# An antibody Fv against a MafI family immunity protein

A tyrosine ends the target, a MafI family immunity protein from Spirosomataceae, and the starting antibody Fv surrounds its aromatic ring. Every structure and binding outcome here is computed, and none is measured.

Target: MLQMIMNSLDTDIFDLIFKCSSLGLPEKDSNDARSYLENNERGLAFDTLLTQIYEYDILIDGDIYRQIEAIARELSINAEDYAFITKLIRPNTY

Starting Fv: VH: QVQLVESGGGLVKPGGSLRLSCAASGFTFSNSWMSWVRQAPGKGLEWVGRIKNKADGGTTDYAAPVKGRFTFSRDDSKNTLYLQMSSLKTEDTALYYCTTAEEDEDEPRGYTIYWGQGTLVTVSS VL: DIQMTQSPSSLSASVGDRVTITCRASQSILDLLNWYQQKPGKAPKFLIYAASNLAGGVPSRFRGSGSGTDFTLTISSLQPEDFATYYCQQVFFLPLTFGQGTKVEIK

Predicted complex (target, then binder):
């Protein structure tokens, strides 16, 4: 079972959850996303994460957005399905 | 009134070290991200890097040419940004500016970028 | 890294001329582009943020436009104080790269 050896996609999603938590996403929502991922629900973990950072107005930068794009590509998620995230992007100056 | 004053520039030989300071006033320094931008004589502007405030993790990001040789730090009690340079090269010769952004109170998502007047670093044999 | 290419590198113009400077990003930066003005021996002056929003105190003859990869700074009627070098900067991805600059000179 690959559960004992995480692949690069799982590592990338865990890293994104960590970054969002560091930006102020509540621990409950971060733990929910991690729990989905630990149960091999990558799509649900990712979708939950994006929905919750939008709901809490968690501002992100272009580098985090690039991570979101890369994960979405790996999950075969269309750009229009996460386009709402662009409203959270702030300049890398503040 | 926001003010940024750089100091510590001078002449140094290749392989040498130098520490720049940027004294800040007129804004809440501890809430700001700070950056260094340099300009070689007669050349354009080049971003050197950025340090975030403590609340945002205090992390640093550097441009590739200086990574591993330059270190940013800040002292929020003194409203001062530092740039420690080591293993200096002739291509590091430039006027070094510190910069910061301040969010506008009245304009959603508006901001202003402030610049100091710069301090000259000359790296020459 | 995102490369920012300004065009032209320099131009000569007369007072009263309409001046257009372009900035092209190697990939989309949305509207996260700043413009700066720099006179010889002076620090850069902040002109425009988010491609089109004038910074405080900037005369209305300055206008920015564009999104994605193609951006324009326009000076509608050039004044003597506008002879300077202009830089664009993308602030979307690290490293925060500048264009190479456009020098506007008196004809």
């Amino acid at each position: 079972m690959l559960q004992m050896i995480m692949n690069s996609l799982d590592t990338d999603i865990f890293d994104l959850i960590f970054k969002c938590s560091s930006l102020g996403l509540p621990e409950k929502d971060s733990n929910d996303a991690r729990s989905y991922l630990e149960n091999n629900e990558r799509g649900l973990a990712f979708d939950t994460l994006l929905t919750q950072i939008y709901e809490y107005d968690i501002l992100i930068d272009g580098d985090i957005y690039r991570q979101i794009e890369a994960i979405a590509r790996e999950l075969s998620i269309n750009a229009e399905d996460y386009a709402f995230i662009t409203k959270l992007i702030r300049p890398n100056t503040y | 009134q926001v003010q940024l004053v750089e100091s510590g520039g001078g002449l140094v030989k290749p392989g040498g070290s130098l520490r720049l300071s940027c004294a800040a006033s007129g804004f809440t320094f501890s809430n700001s991200w700070m950056s260094w931008v340099r300009q070689a004589p007669g050349k354009g502007l080049e971003w050197v890097g950025r340090i975030k405030n403590k609340a945002d993790g205090g992390t640093t990001d550097y441009a590739a040419p200086v990574k591993g040789r330059f270190t940013f730090s800040r002292d929020d009690s003194k409203n001062t940004l530092y740039l420690q340079m080591s293993s200096l090269k002739t291509e590091d010769t430039a006027l070094y500016y510190c910069t910061t952004a301040e969010e506008d109170e009245d304009e959603p998502r508006g901001y202003t970028i402030y610049w100091g007047q710069g301090t000259l670093v000359t790296v020459s044999s | 890294d995102i490369q920012m290419t300004q065009s032209p590198s320099s131009l000569s113009a007369s007072v009263g001329d309409r001046v257009t400077i372009t900035c092209r990003a190697s990939q989309s930066i949305l509207d996260l582009l700043n413009w700066y003005q720099q006179k010889p021996g002076k620090a850069p002056k902040f002109l425009i943020y988010a491609a089109s929003n004038l910074a405080g105190g900037v005369p209305s003859r300055f206008r920015g436009s564009g999104s994605g990869t193609d951006f324009t700074l326009t000076i509608s009627s050039l004044q003597p104080e506008d002879f300077a070098t202009y830089y664009c900067q993308q602030v979307f991805f690290l490293p925060l790269t500048f264009g190479q600059g456009t020098k506007v000179e008196i004809k």

The prefixes H: and L: mark heavy- and light-chain residues, numbered sequentially along each chain. Unprefixed residues belong to the target. The site comprises the tail from I89 to Y94 and a helix bearing G62, D63 and R66. Each design modifies the current lead, initially the starting Fv, and is compared with it.

## The helix and the terminal tyrosine

Design 1 introduces L:F92W in CDR-L3, where phenylalanine touches G62 and I89 and its backbone hydrogen-bonds to G62 and N92. We'd expect binding to be far weaker, and the lead stands. No reliable pose emerges; the larger indole may not fit between helix and tail.

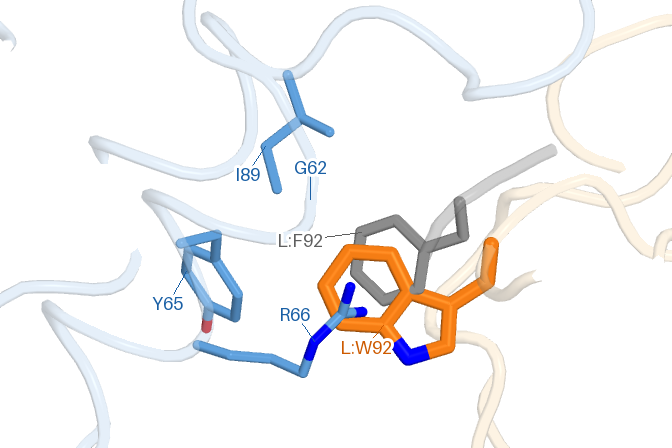
L:F92W beside G62, Y65, R66 and I89, with the old side chain gray, the new one orange and target residues blue. These views use one predicted model apiece and draw its polar contacts as dashes; the description keeps to bonds found in a majority of the models.

Design 2 combines H:W33I, H:E103L and L:F93V. The tryptophan spans N92 to Y94, the glutamate touches Y94, and the phenylalanine meets G62, D63 and R66. Predicted association improves greatly, making this the current lead. H:I33 reaches only Y94, while H:L103 and L:V93 keep their predecessors' partners. Leucine may suit the tyrosine ring better than a carboxylate does, but no replacement can be credited individually.

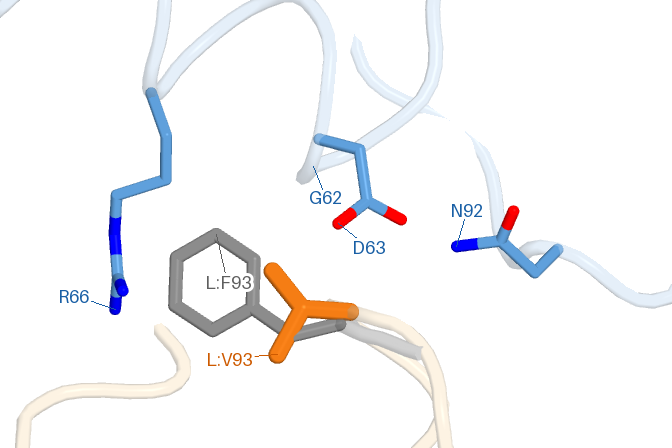
L:F93V with G62, D63, R66 and N92.

Design 3 makes L:L94K, replacing a leucine that touches N92 and hydrogen-bonds to D63 through its backbone. Modelled binding improves, and the lysine is carried forward. It keeps that bond and now rests against D63, while H:R109 gains contact with R90. A flexible, positive side chain plausibly suits the acidic neighbour, although no salt bridge appears.

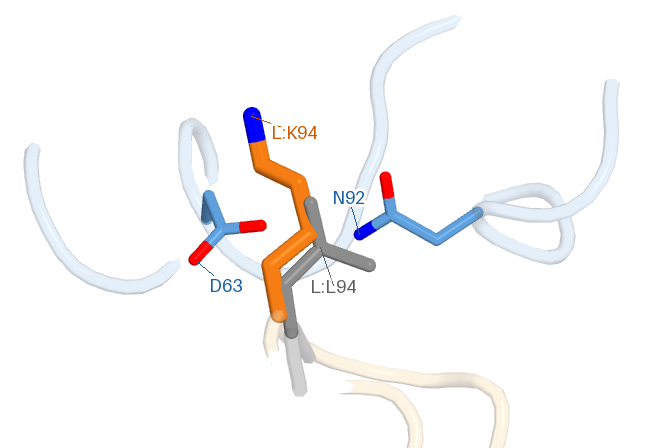
L:L94K with D63 and N92.

## Around D63 and R66

Design 4 joins H:R109K, L:K94R and L:L96F, whose original residues touch R90, D63 and N92 respectively. The predicted grip loosens sharply, so the lead is unchanged. L:R94 forms a salt bridge with D63, but H:K109 loses steady contact and L:F96 only grazes N92. The pose shifts, perhaps to accommodate the added bulk.

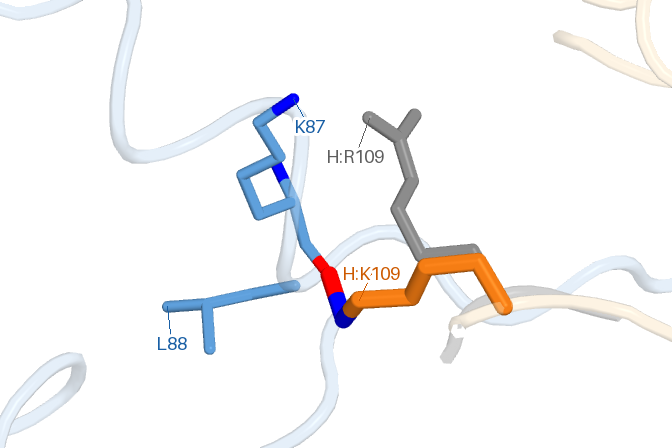
H:R109K near K87 and L88, with the old binder superimposed on the new pose.

Design 5 carries H:L103P, L:V93L and L:K94L, altering the contacts with Y94, the helix face and D63 respectively. We'd expect much weaker binding, and the design is dropped. L:L93 retains the helix contacts, but H:P103 leaves Y94 and L:L94 turns back to N92. Uncovering the tyrosine and undoing the lysine's gain probably both contribute.

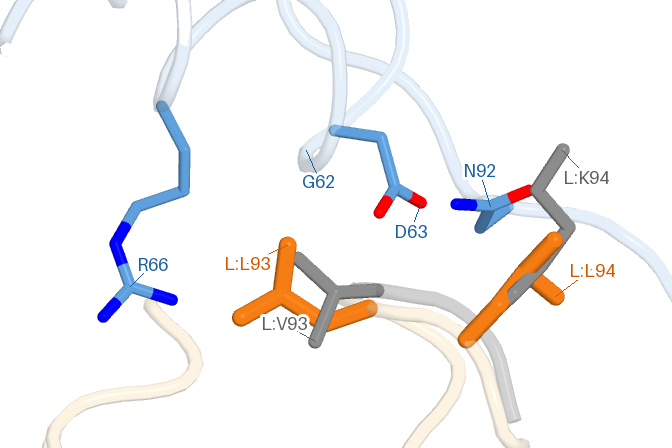
L:V93L and L:K94L with G62, D63, R66 and N92.

Design 6 tests L:L30V, L:V93Y and L:K94L. The old residues touch I89, the helix face and D63. Association seems to deteriorate markedly in the model, and the lead remains. L:V30 meets T86 instead, L:Y93 retains only R66, and the backbone bonds to G62 and D63 disappear. The tyrosine may push CDR-L3 away from the helix, though its effect is not isolated.

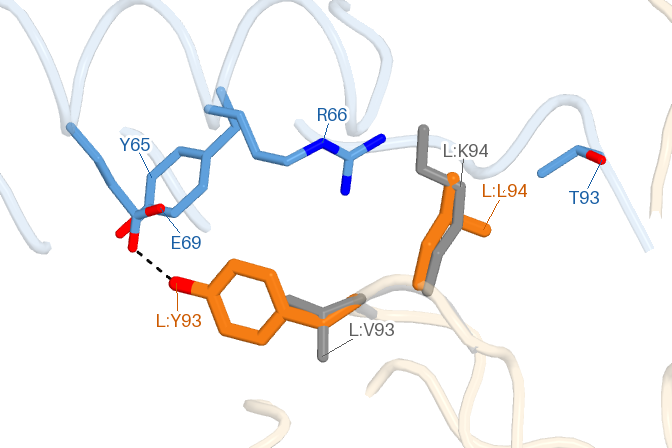
L:V93Y and L:K94L near Y65, R66, E69 and T93, with the old binder superimposed on the new pose.

## CDR-L3 along the tail

Design 7 introduces L:V91Y, L:F92Y and L:L96Y. The valine touches P91 and T93 and pairs backbones with N92, the phenylalanine bridges G62 and I89, and the leucine meets N92. Predicted binding falls steeply, and none is kept. In a different pose, L:Y92 lies against Y94 and L:Y96 hydrogen-bonds to that residue's backbone, but the original backbone pairing is gone. The tyrosines together probably overfill the loop's space.

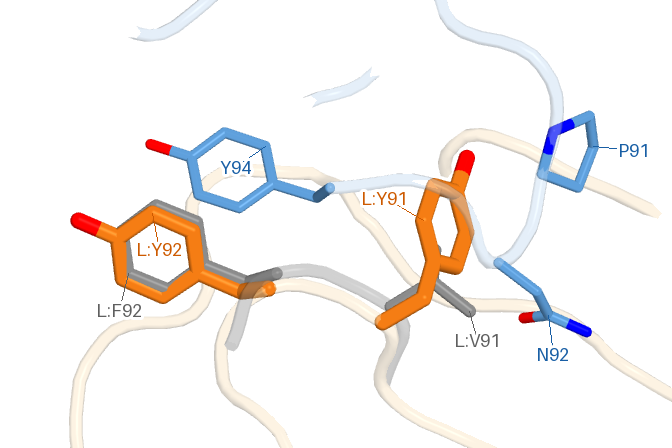
L:F92Y and L:V91Y near P91, N92 and Y94, with the old binder superimposed on the new pose.

Design 8 pairs H:I33R, at a contact with Y94, with L:F92Q, at the contact with G62 and I89. The computed grip loosens greatly, leaving the lead in place. H:R33 adds a hydrogen bond to the Y94 backbone. L:Q92 keeps its backbone bonds but loses I89, suggesting that these bonds cannot substitute for nonpolar contact.

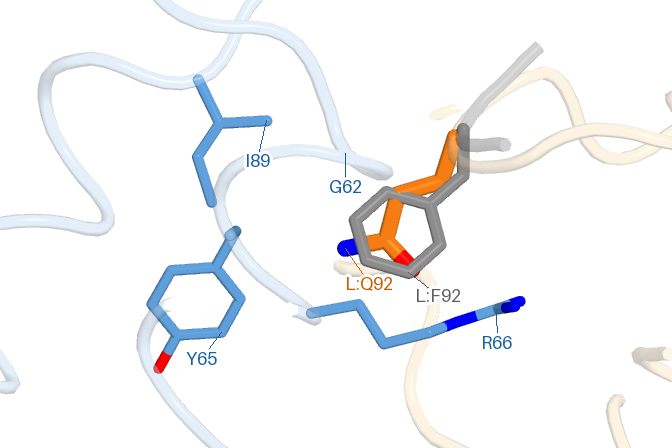
L:F92Q with G62, Y65, R66 and I89.

Design 9 combines L:V93Y and L:L96H, replacing residues that touch the helix face and N92. We'd expect far weaker binding, and both are discarded. The pose shifts: L:Y93 only brushes R66, L:H96 scarcely reaches the tail, and H:I33 leaves Y94. Tyrosine again appears to fit poorly against the helix, though histidine may share responsibility.

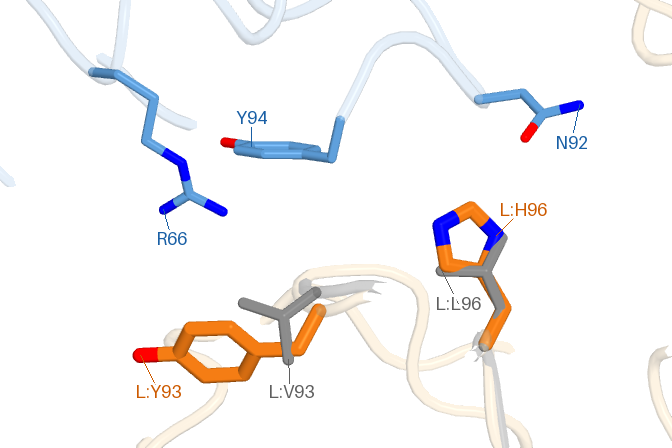
L:V93Y and L:L96H near R66, N92 and Y94, with the old binder superimposed on the new pose.

## CDR-H3 and its light-chain neighbours

Design 10 makes H:A101L and L:K94R. The alanine grazes T93, and the lysine rests against D63. Predicted association deteriorates sharply, so the lead stays. H:L101 reaches P91 and L:R94 forms a salt bridge with D63, but H:Y111 loses Y94 and L:L30 loses I89. Either larger side chain could be disturbing the tail's fit.

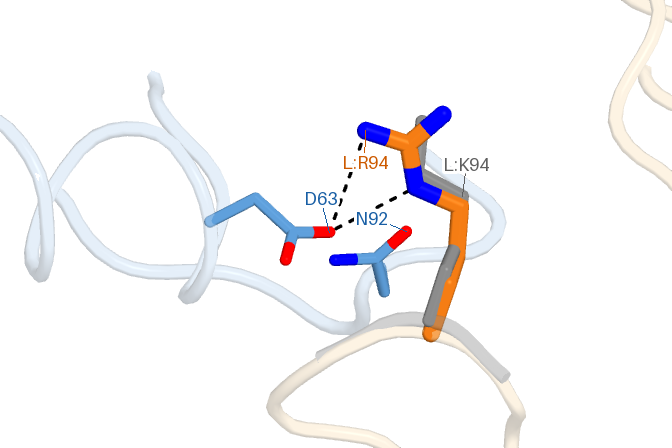
L:K94R with D63 and N92.

Design 11 tries H:G110A, at a glycine without lasting target contact. This does essentially nothing to modelled binding, and the lead keeps glycine. Alanine also stays clear of the target, which likely explains the tolerance.

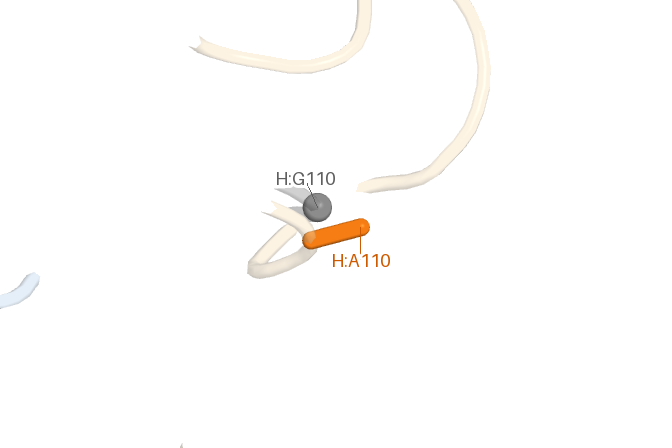
H:G110A, with no target residue close enough to draw.

## Between G62 and I89

Design 12 makes L:F92N, replacing the ring that touches G62 and I89. The predicted grip loosens drastically, and the replacement is dropped. The model finds no dependable pose, presumably because a short, polar amide cannot fill this space.

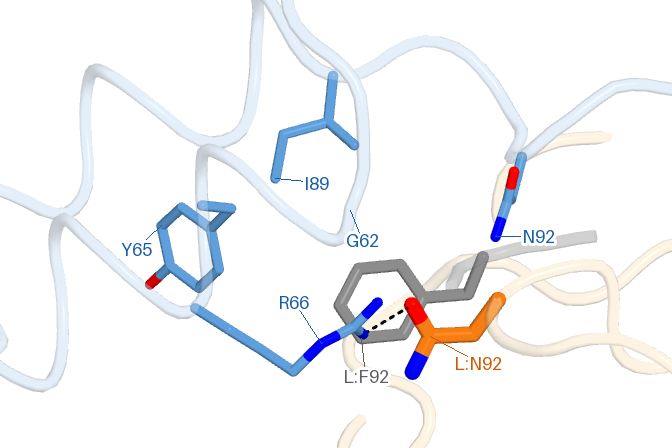
L:F92N with G62, Y65, R66, I89 and N92.

Design 13 tests L:F92H at the same ring. We'd expect binding to be far weaker, and phenylalanine stays. Histidine preserves the backbone bonds and the I89 contact but no longer nestles against G62, and H:R109 leaves R90. Together, the variants here suggest a need for both phenylalanine's size and its nonpolar surface.

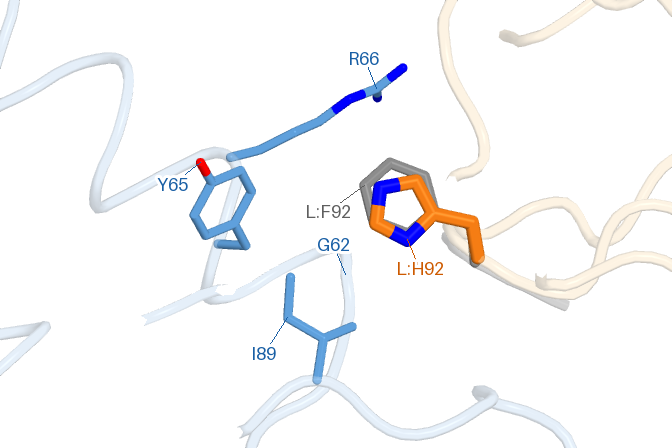
L:F92H with G62, Y65, R66 and I89.

## CDR-H1 and CDR-L1

Design 14 combines H:I33W and L:L32F, where isoleucine touches Y94 and leucine touches P91. Association seems to improve in the model, and this becomes the current lead. The restored tryptophan covers N92 to Y94, L:F32 spans I89 to P91, and the L:S28 backbone gains a hydrogen bond to R66. Broad rings plausibly cover the tail better, although their separate contributions are unknown.

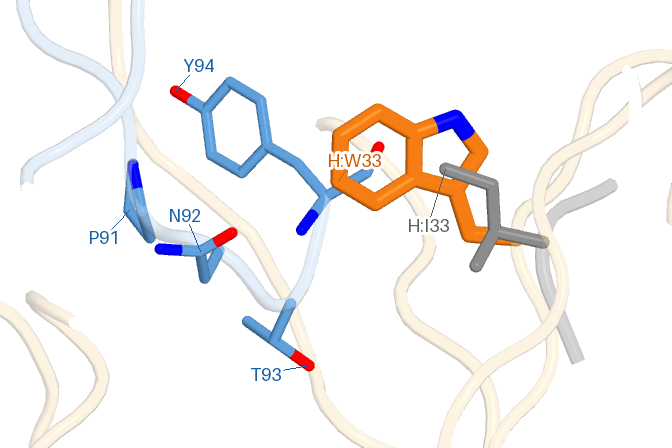
H:I33W with P91, N92, T93 and Y94.

Design 15 pairs L:S28Y with L:V93L. The serine's backbone bonds to R66, and the valine now touches G62 and D63. Predicted binding is reduced, and neither is retained. The backbone bond survives, L:L93 reaches R66, and L:K94 gains a salt bridge with D61, so the contacts do not explain the decline.

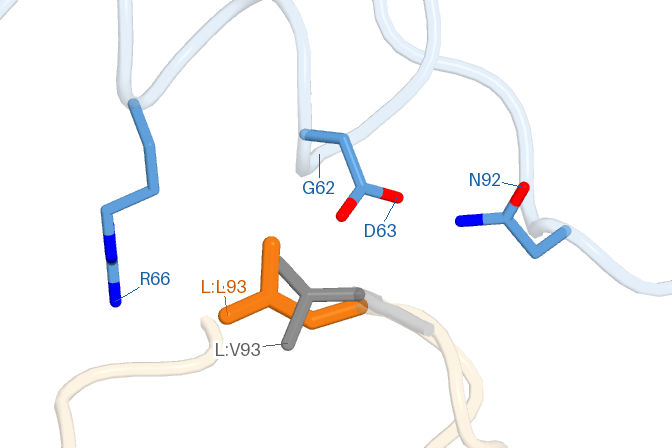
L:V93L with G62, D63, R66 and N92.

## The interface as a whole

Design 14 is the best overall, with a confidently modelled interface and far stronger predicted binding than the starting Fv. It differs from the start by H:E103L, L:L32F, L:F93V and L:L94K.

Final Fv: VH: QVQLVESGGGLVKPGGSLRLSCAASGFTFSNSWMSWVRQAPGKGLEWVGRIKNKADGGTTDYAAPVKGRFTFSRDDSKNTLYLQMSSLKTEDTALYYCTTAELDEDEPRGYTIYWGQGTLVTVSS VL: DIQMTQSPSSLSASVGDRVTITCRASQSILDFLNWYQQKPGKAPKFLIYAASNLAGGVPSRFRGSGSGTDFTLTISSLQPEDFATYYCQQVFVKPLTFGQGTKVEIK

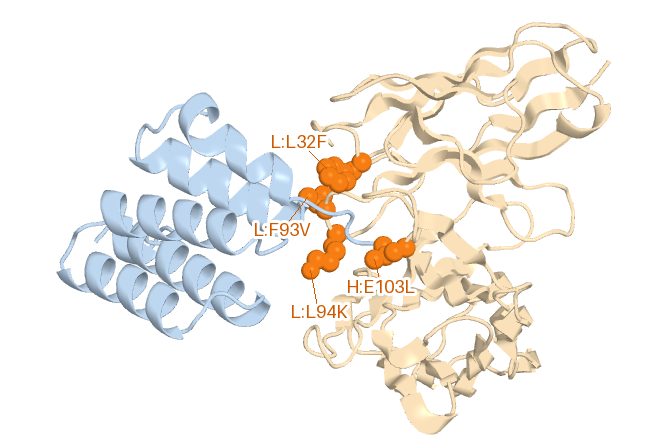
The final complex, with the target pale blue, the binder pale orange and side chains that differ from the start as orange spheres.

The predictions favor a CDR-L3 whose backbone bonds to G62, D63 and N92, with phenylalanine at L:92 between helix and tail. Compact valine at L:93 and lysine at L:94 suit the helix, while L:V91 and L:L96 line the tail. Largely nonpolar side chains cover the rest: L:F32 over I89 to P91, and H:W33, H:L103 and H:Y111 around Y94.

They disfavor every alternative tested at L:92 and, on evidence from combined replacements only, larger residues at L:91, L:93 and L:96, arginine at L:94 and proline at H:103. An added salt bridge or hydrogen bond is not expected to compensate for disturbing this fit.